The target was a DUF2442 domain-containing protein from Hyphomicrobiales.

Target sequence: MTEIVAIQSAEPVIFGVLKIVWSDGFEGVVDLRPLIAKGEMFEFLRAAPARFATVQREPYGHKIFWLDDQGDEIDFGSSSLRQRAERQAGLLHLAS

Starting antibody Fv, with heavy and light chains each numbered sequentially: VH: EVQLVQSGAEVKKPGSSVKVSCKASGGTYSSFNVSWVRQAPGQGLEWMGAIITLLGLTNYAQKFQGRVTITADESTSTAYMELSSLRSEDTAVYYCARSNYAFSRKYYWGQGTLVTVSS VL: NFMLTQPHSVSESPGKTVTISCTRSSGNIRDGFVQWYQQRPGSAPTTVIYEDNKRPSGVPDRFSGSIDSSSNSASLTISGLKTEDEADYYCQSSDRRLNIYIFGGGTKLTVL

A model of the two together, with the target as the first chain:
């Protein structure tokens, strides 16, 4: 966990849940459903759940994002996603 | 479009604490990301820490770990920074910098709060 | 930790173009987004560039940001220089390993 980490891939598993691979080889399933349910900025995803699968990776792996109805990027950063993945893995006893 | 208003200037004694507030108006989202940045007289910008309310995450610069506490109240759109065990070297203008989105780096800046630690 | 090194000062005439560099001491400049802030004397900073090359609404298009991987640096370029552009300019990036922000030392721009 001492290397600089970038997102290599982010794949939807189900609505609000991504499988993410980082540049250090760590893989994690990140549950974003509590955040998507709470965050006002995610209404466009709740209203049209198929749009969750349109997630994009910034070319250098700094973040993932969706484009909302206004064309603005609604995003999650690599480091914040990683911290969430590690916390969720600890709660679920997943070997990482 | 988003306006940030910080609490007023404070004069503090060494060893005491200060709590600075940063309230947003005109914002559209209840969740927000705030960084606290200070600037000593004639010096550059120094990052102290941040809160990302959507994730429930706080991070602090190592220099301030143990002395700084950053909190937020989403219902009032207000962030707080508390710095304890004040020293004369803590005399600075304290800024909040807030984004509209959880991880956006498009920051809007508050007007600054001068904290003077006497003697 | 890395450092971001900026020139202490730069100057240029109105109407000309100035470039302010921001060089990262270790690791790769591409490892984190670079922001640029303008601070006029006695005022709070304002964001002029975020995420390497994006401008906030209201920032003129004569402000631009770029990254040069070969020199491990970011640059702020201001064309059509105006006297109101006299300010201190700070670059900022993140150390994603430590999840902290790092500021450059700042550059004083004088418009002569």
């Amino acid at each position: 966990m001492t290397e600089i980490v970038a997102i290599q891939s982010a794949e939807p598993v189900i609505f609000g849940v991504l499988k993410i691979v980082w540049s250090d080889g760590f893989e994690g399933v990140v549950d974003l459903r509590p955040l998507i349910a709470k965050g006002e900025m995610f209404e466009f995803l709740r209203a049209a759940p198929a749009r969750f699968a349109t997630v994009q990776r910034e070319p250098y792996g700094h973040k993932i994002f969706w484009l909302d109805d206004q064309g603005d990027e609604i995003d999650f950063g690599s480091s914040s996603l990683r911290q969430r993945a590690e916390r969720q893995a600890g709660l679920l006893h997943l070997a990482s | 479009e988003v306006q940030l208003v910080q609490s007023g200037a404070e004069v503090k004694k060494p060893g005491s604490s200060v709590k600075v507030s940063c309230k947003a108006s005109g914002g559209t989202y209840s969740s927000f990301n705030v960084s606290w940045v200070r600037q000593a007289p004639g010096q550059g910008l120094e990052w102290m820490g941040a809160i990302i309310t959507l994730l429930g995450l706080t991070n602090y610069a190592q220099k301030f770990q143990g002395r700084v506490t950053i909190t937020a109240d989403e219902s009032t759109s207000t962030a707080y920074m508390e710095l304890s065990s004040l020293r004369s070297e803590d005399t600075a203008v304290y800024y909040c910098a807030r984004s509209n989105y959880a991880f956006s780096r498009k920051y809007y800046w508050g007007q600054g709060t001068l904290v003077t630690v006497s003697s | 930790n890395f450092m971001l090194t900026q020139p202490h000062s730069v100057s240029e005439s109105p109407g000309k173009t100035v470039t302010i560099s921001c060089t990262r001491s270790s690791g790769n400049i591409r490892d984190g987004f670079v922001q640029w802030y303008q601070q006029r004397p006695g005022s709070a900073p304002t964001t002029v560039i975020y995420e390497d090359n994006k401008r906030p609404s209201g920032v003129p298009d004569r402000f631009s940001g770029s990254i040069d991987s070969s020199s491990n640096s970011a640059s702020l370029t201001i064309s059509g220089l105006k006297t109101e552009d006299e300010a201190d300019y700070y670059c900022q990036s993140s150390d994603r390993r430590l999840n902290i922000y790092i500021f450059g030392g700042g550059t004083k721009l004088t418009v002569l």

All structures and outcomes described here were computed, and none was measured in an experiment.

## Design 1: heavy S31

The change was S to D at position 31 of the heavy chain, in CDR-H1, where the serine only grazed target M41. Predicted binding was essentially unchanged, and the starting design remained the parent, the best so far and the basis for the next change. The aspartate brushed target G39, E40 and M41, probably too loosely to matter.

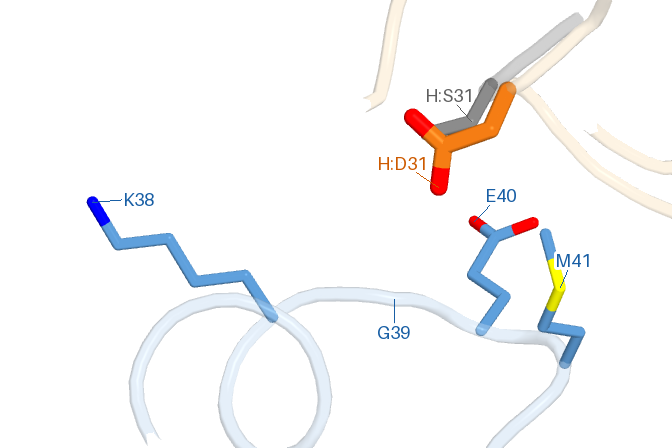
S to D at heavy position 31, with the old side chain gray, the new one orange and target K38, G39, E40 and M41 blue. Dashes in these pictures mark polar contacts in a single prediction; a bond that most other predictions lack is treated as absent in the text.

## Design 2: light R30

In CDR-L1, light R30 lay against target Y60 and made a backbone hydrogen bond to target H62. With R to N at position 30, predicted affinity fell. The model could not place this variant reliably, so a loss of packing against the tyrosine was only a plausible guess.

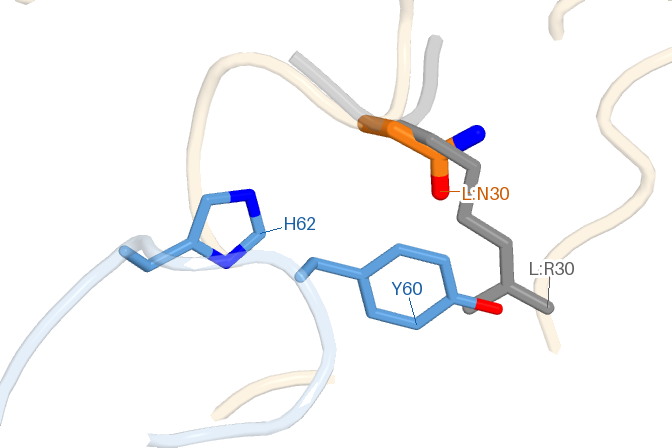
R to N at light position 30, beside target Y60 and H62.

## Design 3: heavy Y101

Y to K at heavy position 101 replaced a CDR-H3 tyrosine that hydrogen-bonded to target D72 and rested on I74. The design was about level with the parent by the score and was not kept. Lysine formed a salt bridge with target D72 and preserved the I74 contact, apparently an even trade.

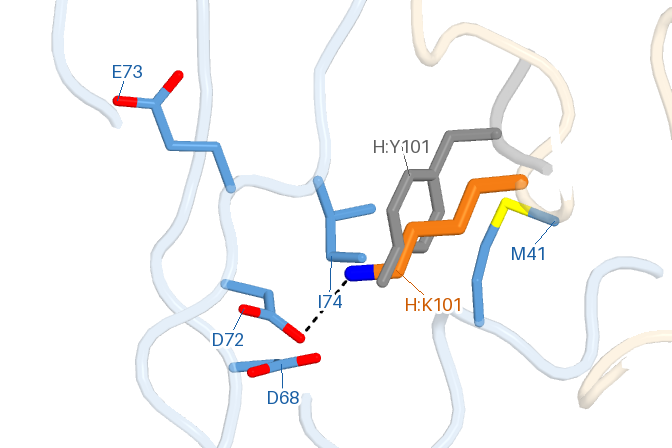
Y to K at heavy position 101, near target D72 and I74.

## Design 4: light R96

Light R96, in CDR-L3, hydrogen-bonded to the backbone of target V5 and used its own backbone to bond with target S79. R to L at position 96 made the antibody far less likely to bind, by the model. No dependable pose emerged, though a leucine side chain could not have supplied the bond to V5.

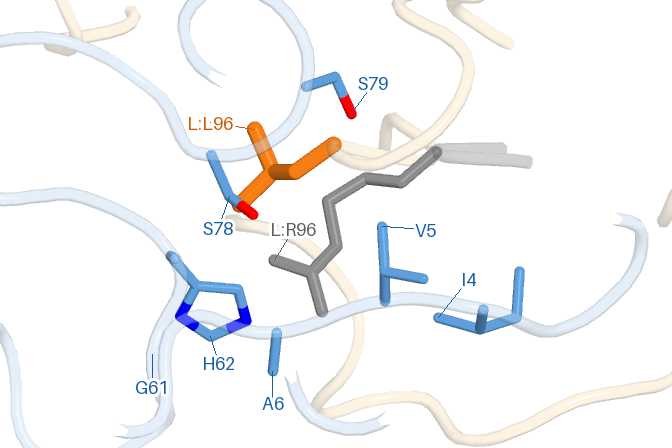
R to L at light position 96, overlaid on the parent's pose near target V5, H62 and S79.

## Design 5: light R30

R to G at light position 30 removed the side chain that leaned on target Y60. Predicted binding was greatly reduced. The pose was uncertain, but glycine offers nothing to cover an aromatic ring and may also have loosened the loop that bonded to target H62.

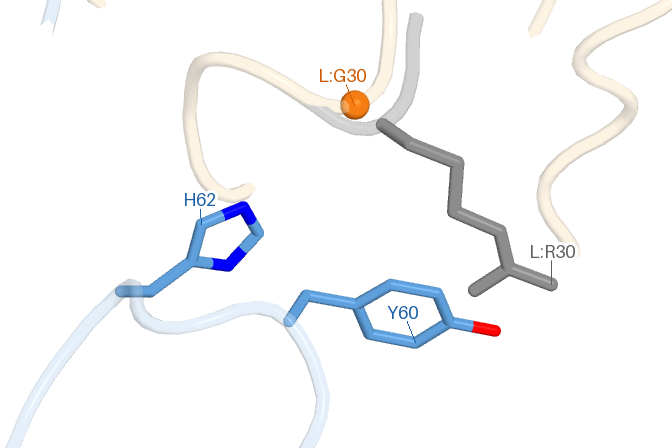
R to G at light position 30, with target Y60 and H62.

## Design 6: heavy L55

In CDR-H2, heavy L55 sat against target L35 and S80, and the change was L to F at position 55. Predicted affinity rose, and this design became the parent. Phenylalanine kept both contacts and also reached target F76, suggesting that the larger ring filled this mostly hydrophobic patch better.

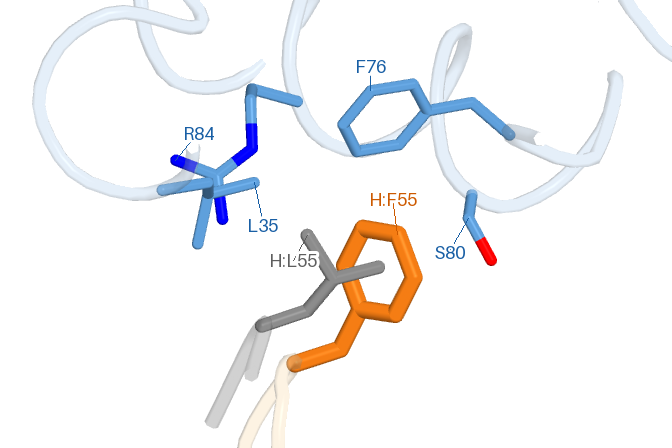
L to F at heavy position 55, among target L35, F76, S80 and R84.

## Design 7: light F33

F to D at light position 33 replaced a CDR-L1 ring that packed against target E58, H62 and K63. The result was far inferior to the parent by the score. Its contacts could not be assigned with confidence, but it may have suffered both from losing a broad packing surface and from bringing negative charge near target E58.

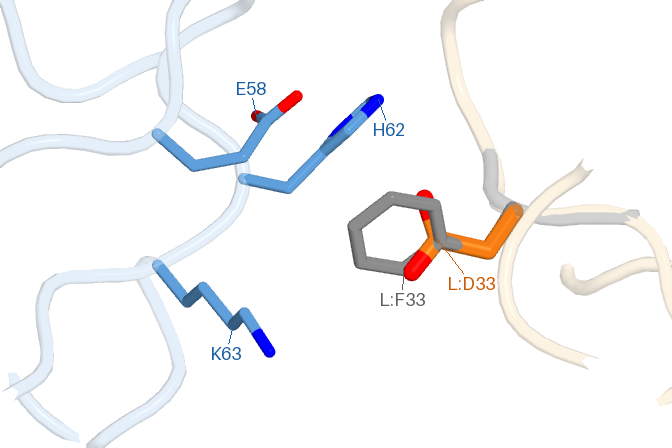
F to D at light position 33, overlaid on the parent's pose with target E58, H62 and K63.

## Design 8: heavy Y29

Heavy Y29, in CDR-H1, rested on target E40 and M41. Changing Y to W at position 29 reduced predicted binding. Tryptophan only skimmed target E40, and the neighboring heavy S30 lost its backbone hydrogen bond to that residue. The bulkier ring probably fitted poorly, a cost not repaid by new packing of heavy F55 on target R84 and light E51 on target K63.

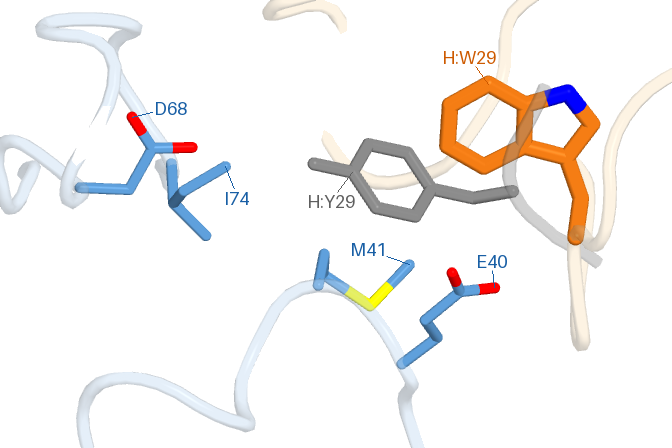
Y to W at heavy position 29, near target E40 and M41.

## Design 9: heavy F103

Next came F to K at heavy position 103, in CDR-H3. This ring had touched target D75, F76 and S80 in the starting design but held no stable contact in the parent. The variant was superior by the score and became the new parent, retaining heavy F55.

Lysine hydrogen-bonded to target Q70 and lay against D72, while heavy F55 gained packing on target R84 and heavy L57 on target S80. A flexible, positive side chain presumably suited this acidic stretch of the target better than an unengaged ring.

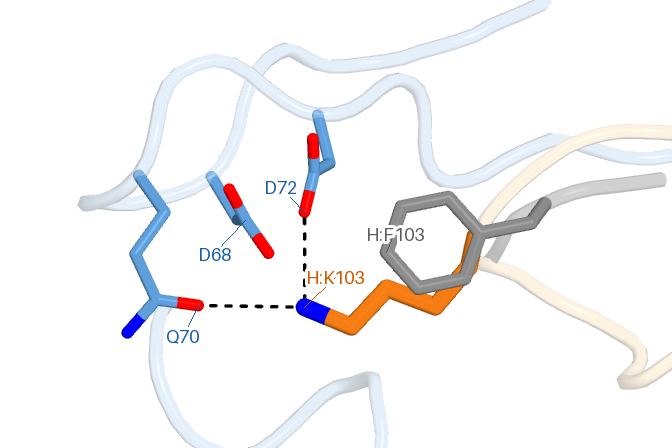
F to K at heavy position 103, with target D68, Q70 and D72.

## Design 10: light R96

R to L at light position 96 was tried again, in a parent whose arginine made only glancing contact with target V5, H62 and S78. Predicted affinity fell sharply. Leucine touched target V5, H62 and S79 just as lightly, so the contacts did not explain the loss, although it matched the earlier result.

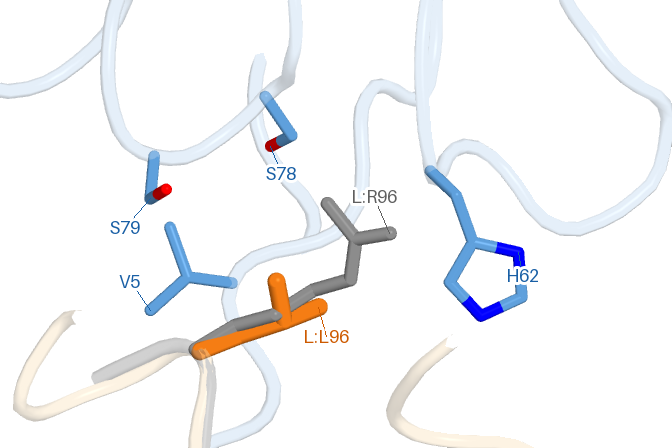
R to L at light position 96, beside target V5, H62, S78 and S79.

## Design 11: heavy Y101

In this parent, heavy Y101 packed against target M41 rather than I74. After Y to S at position 101, the antibody was less likely to bind, by the model. Serine scarcely reached target M41 and D75, and perhaps gave up the ring's packing without gaining anything in return.

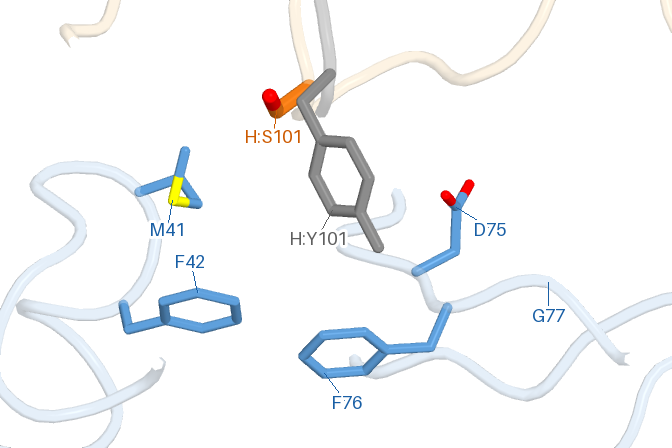
Y to S at heavy position 101, near target M41, F42 and D75.

## Design 12: light E51

Light E51, in CDR-L2, formed a salt bridge with target K63 while lying close to the target's acidic E73 and D75. E to D at position 51 kept the charge but shortened the side chain. Predicted binding was much reduced. Without a trustworthy pose the cause stayed open, but the salt bridge may have needed glutamate's reach.

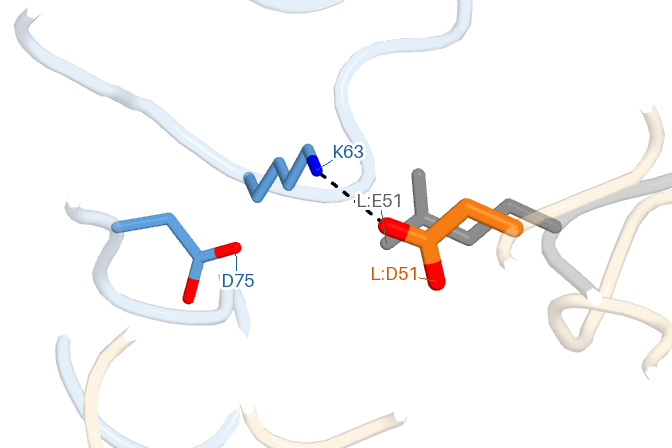
E to D at light position 51, with target K63 and D75.

## Design 13: light R30

R to M at light position 30 replaced an arginine that now hydrogen-bonded to target Y60, besides packing on it and making the backbone bond to H62. By the score, this design was far inferior. Methionine preserved the packing and backbone bond but lost the hydrogen bond to Y60, and heavy L57 came off target S80. Together with the asparagine and glycine results, this suggested that both arginine's length and its polar tip mattered.

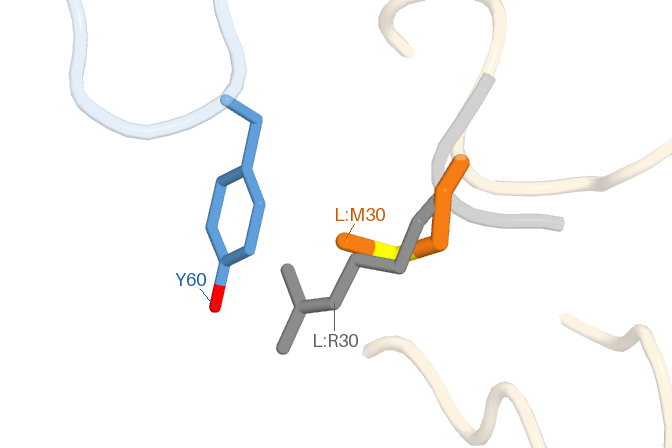
R to M at light position 30, beside target Y60.

## Design 14: light E51

E to W at light position 51 put a large neutral ring in place of the salt-bridge partner of target K63. Predicted affinity fell steeply. The model settled on no reliable arrangement, but the missing charge pair and added bulk probably outweighed any relief of repulsion from target E73 and D75.

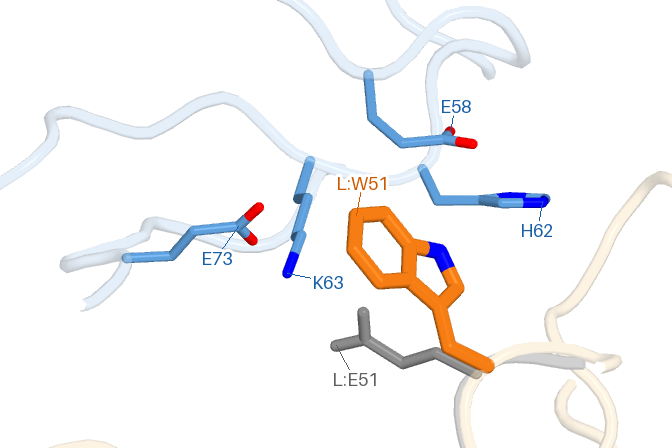
E to W at light position 51, overlaid on the parent's pose with target E58, H62, K63 and E73.

## Design 15: heavy S30

Heavy S30, in CDR-H1, hydrogen-bonded to target E40 through both backbone and side chain. S to V at position 30 gave a design inferior to the parent by the score. Valine made neither bond and only grazed E40. Heavy L54 and L57 also lost their packing on target F42 and S80, respectively, and heavy framework E74 lost its salt bridge to target K38. The serine may therefore have helped seat this side of the heavy chain.

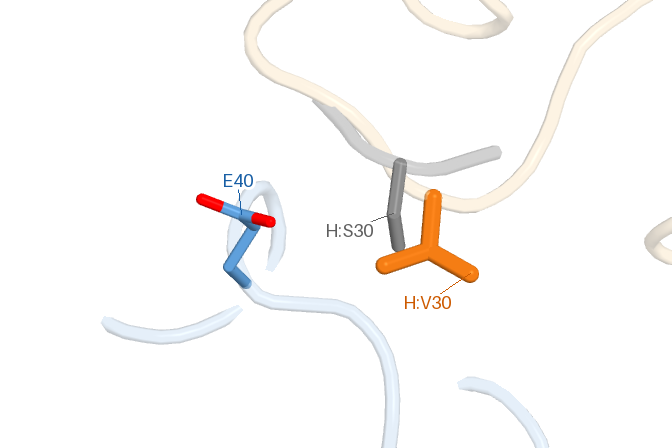
S to V at heavy position 30, next to target E40.

## Design 16: heavy Y101

Y to A at heavy position 101 cut the tyrosine resting on target M41 back to a methyl group. Predicted binding was improved, and the change was kept. Alanine hardly touched M41, but heavy A102 gained a backbone-to-backbone hydrogen bond with target D75, and light N99 packed against target Q83.

A smaller residue may have let CDR-H3 approach the target strand. Size alone could not explain it, since serine had lowered predicted affinity in the same parent. Alanine's nonpolar character or backbone preferences may have made the difference.

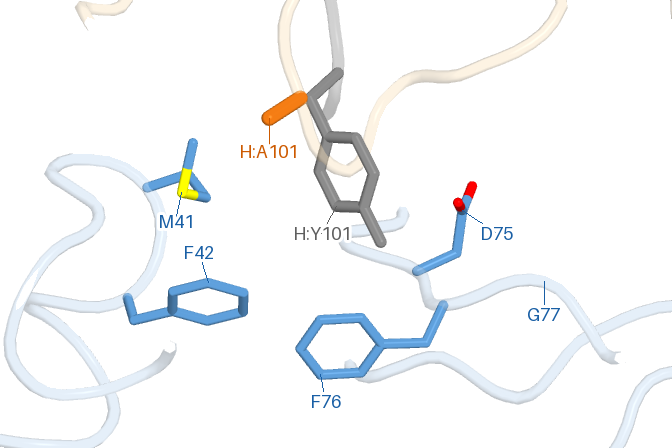
Y to A at heavy position 101, near target M41, F42, D75 and F76.

## The best design and what the target favored

Design 16 was the best overall, far superior to the start by the score, with a confidently modelled interface. It carried three heavy-chain changes: L to F at position 55, Y to A at position 101 and F to K at position 103.

Final sequence: VH: EVQLVQSGAEVKKPGSSVKVSCKASGGTYSSFNVSWVRQAPGQGLEWMGAIITLFGLTNYAQKFQGRVTITADESTSTAYMELSSLRSEDTAVYYCARSNAAKSRKYYWGQGTLVTVSS VL: NFMLTQPHSVSESPGKTVTISCTRSSGNIRDGFVQWYQQRPGSAPTTVIYEDNKRPSGVPDRFSGSIDSSSNSASLTISGLKTEDEADYYCQSSDRRLNIYIFGGGTKLTVL

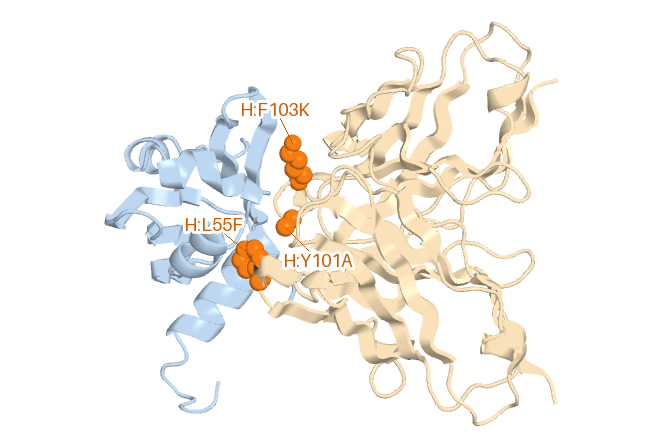
The final complex, with the target pale blue, the antibody pale orange and the side chains that differ from the start as orange spheres.

On the light chain, the predictions favored keeping arginine at 30 against target Y60, an aromatic ring at 33 over target E58, H62 and K63, glutamate at 51 paired with target K63, and arginine at 96 bonding to target V5 and H62. Every replacement tried at these positions reduced predicted binding, even aspartate for glutamate.

On the heavy chain, they favored phenylalanine at 55 in the hydrophobic patch of target L35, F76 and L81, and lysine at 103, which ended in a salt bridge with target D72. Alanine was preferred at 101, next to the backbone bond with target D75, as were tyrosine at 29 on target M41 and serine at 30 bonding to target E40. The substitutions to avoid on this chain, by the model, were a bulkier ring at 29, a branched hydrophobe at 30 and serine at 101.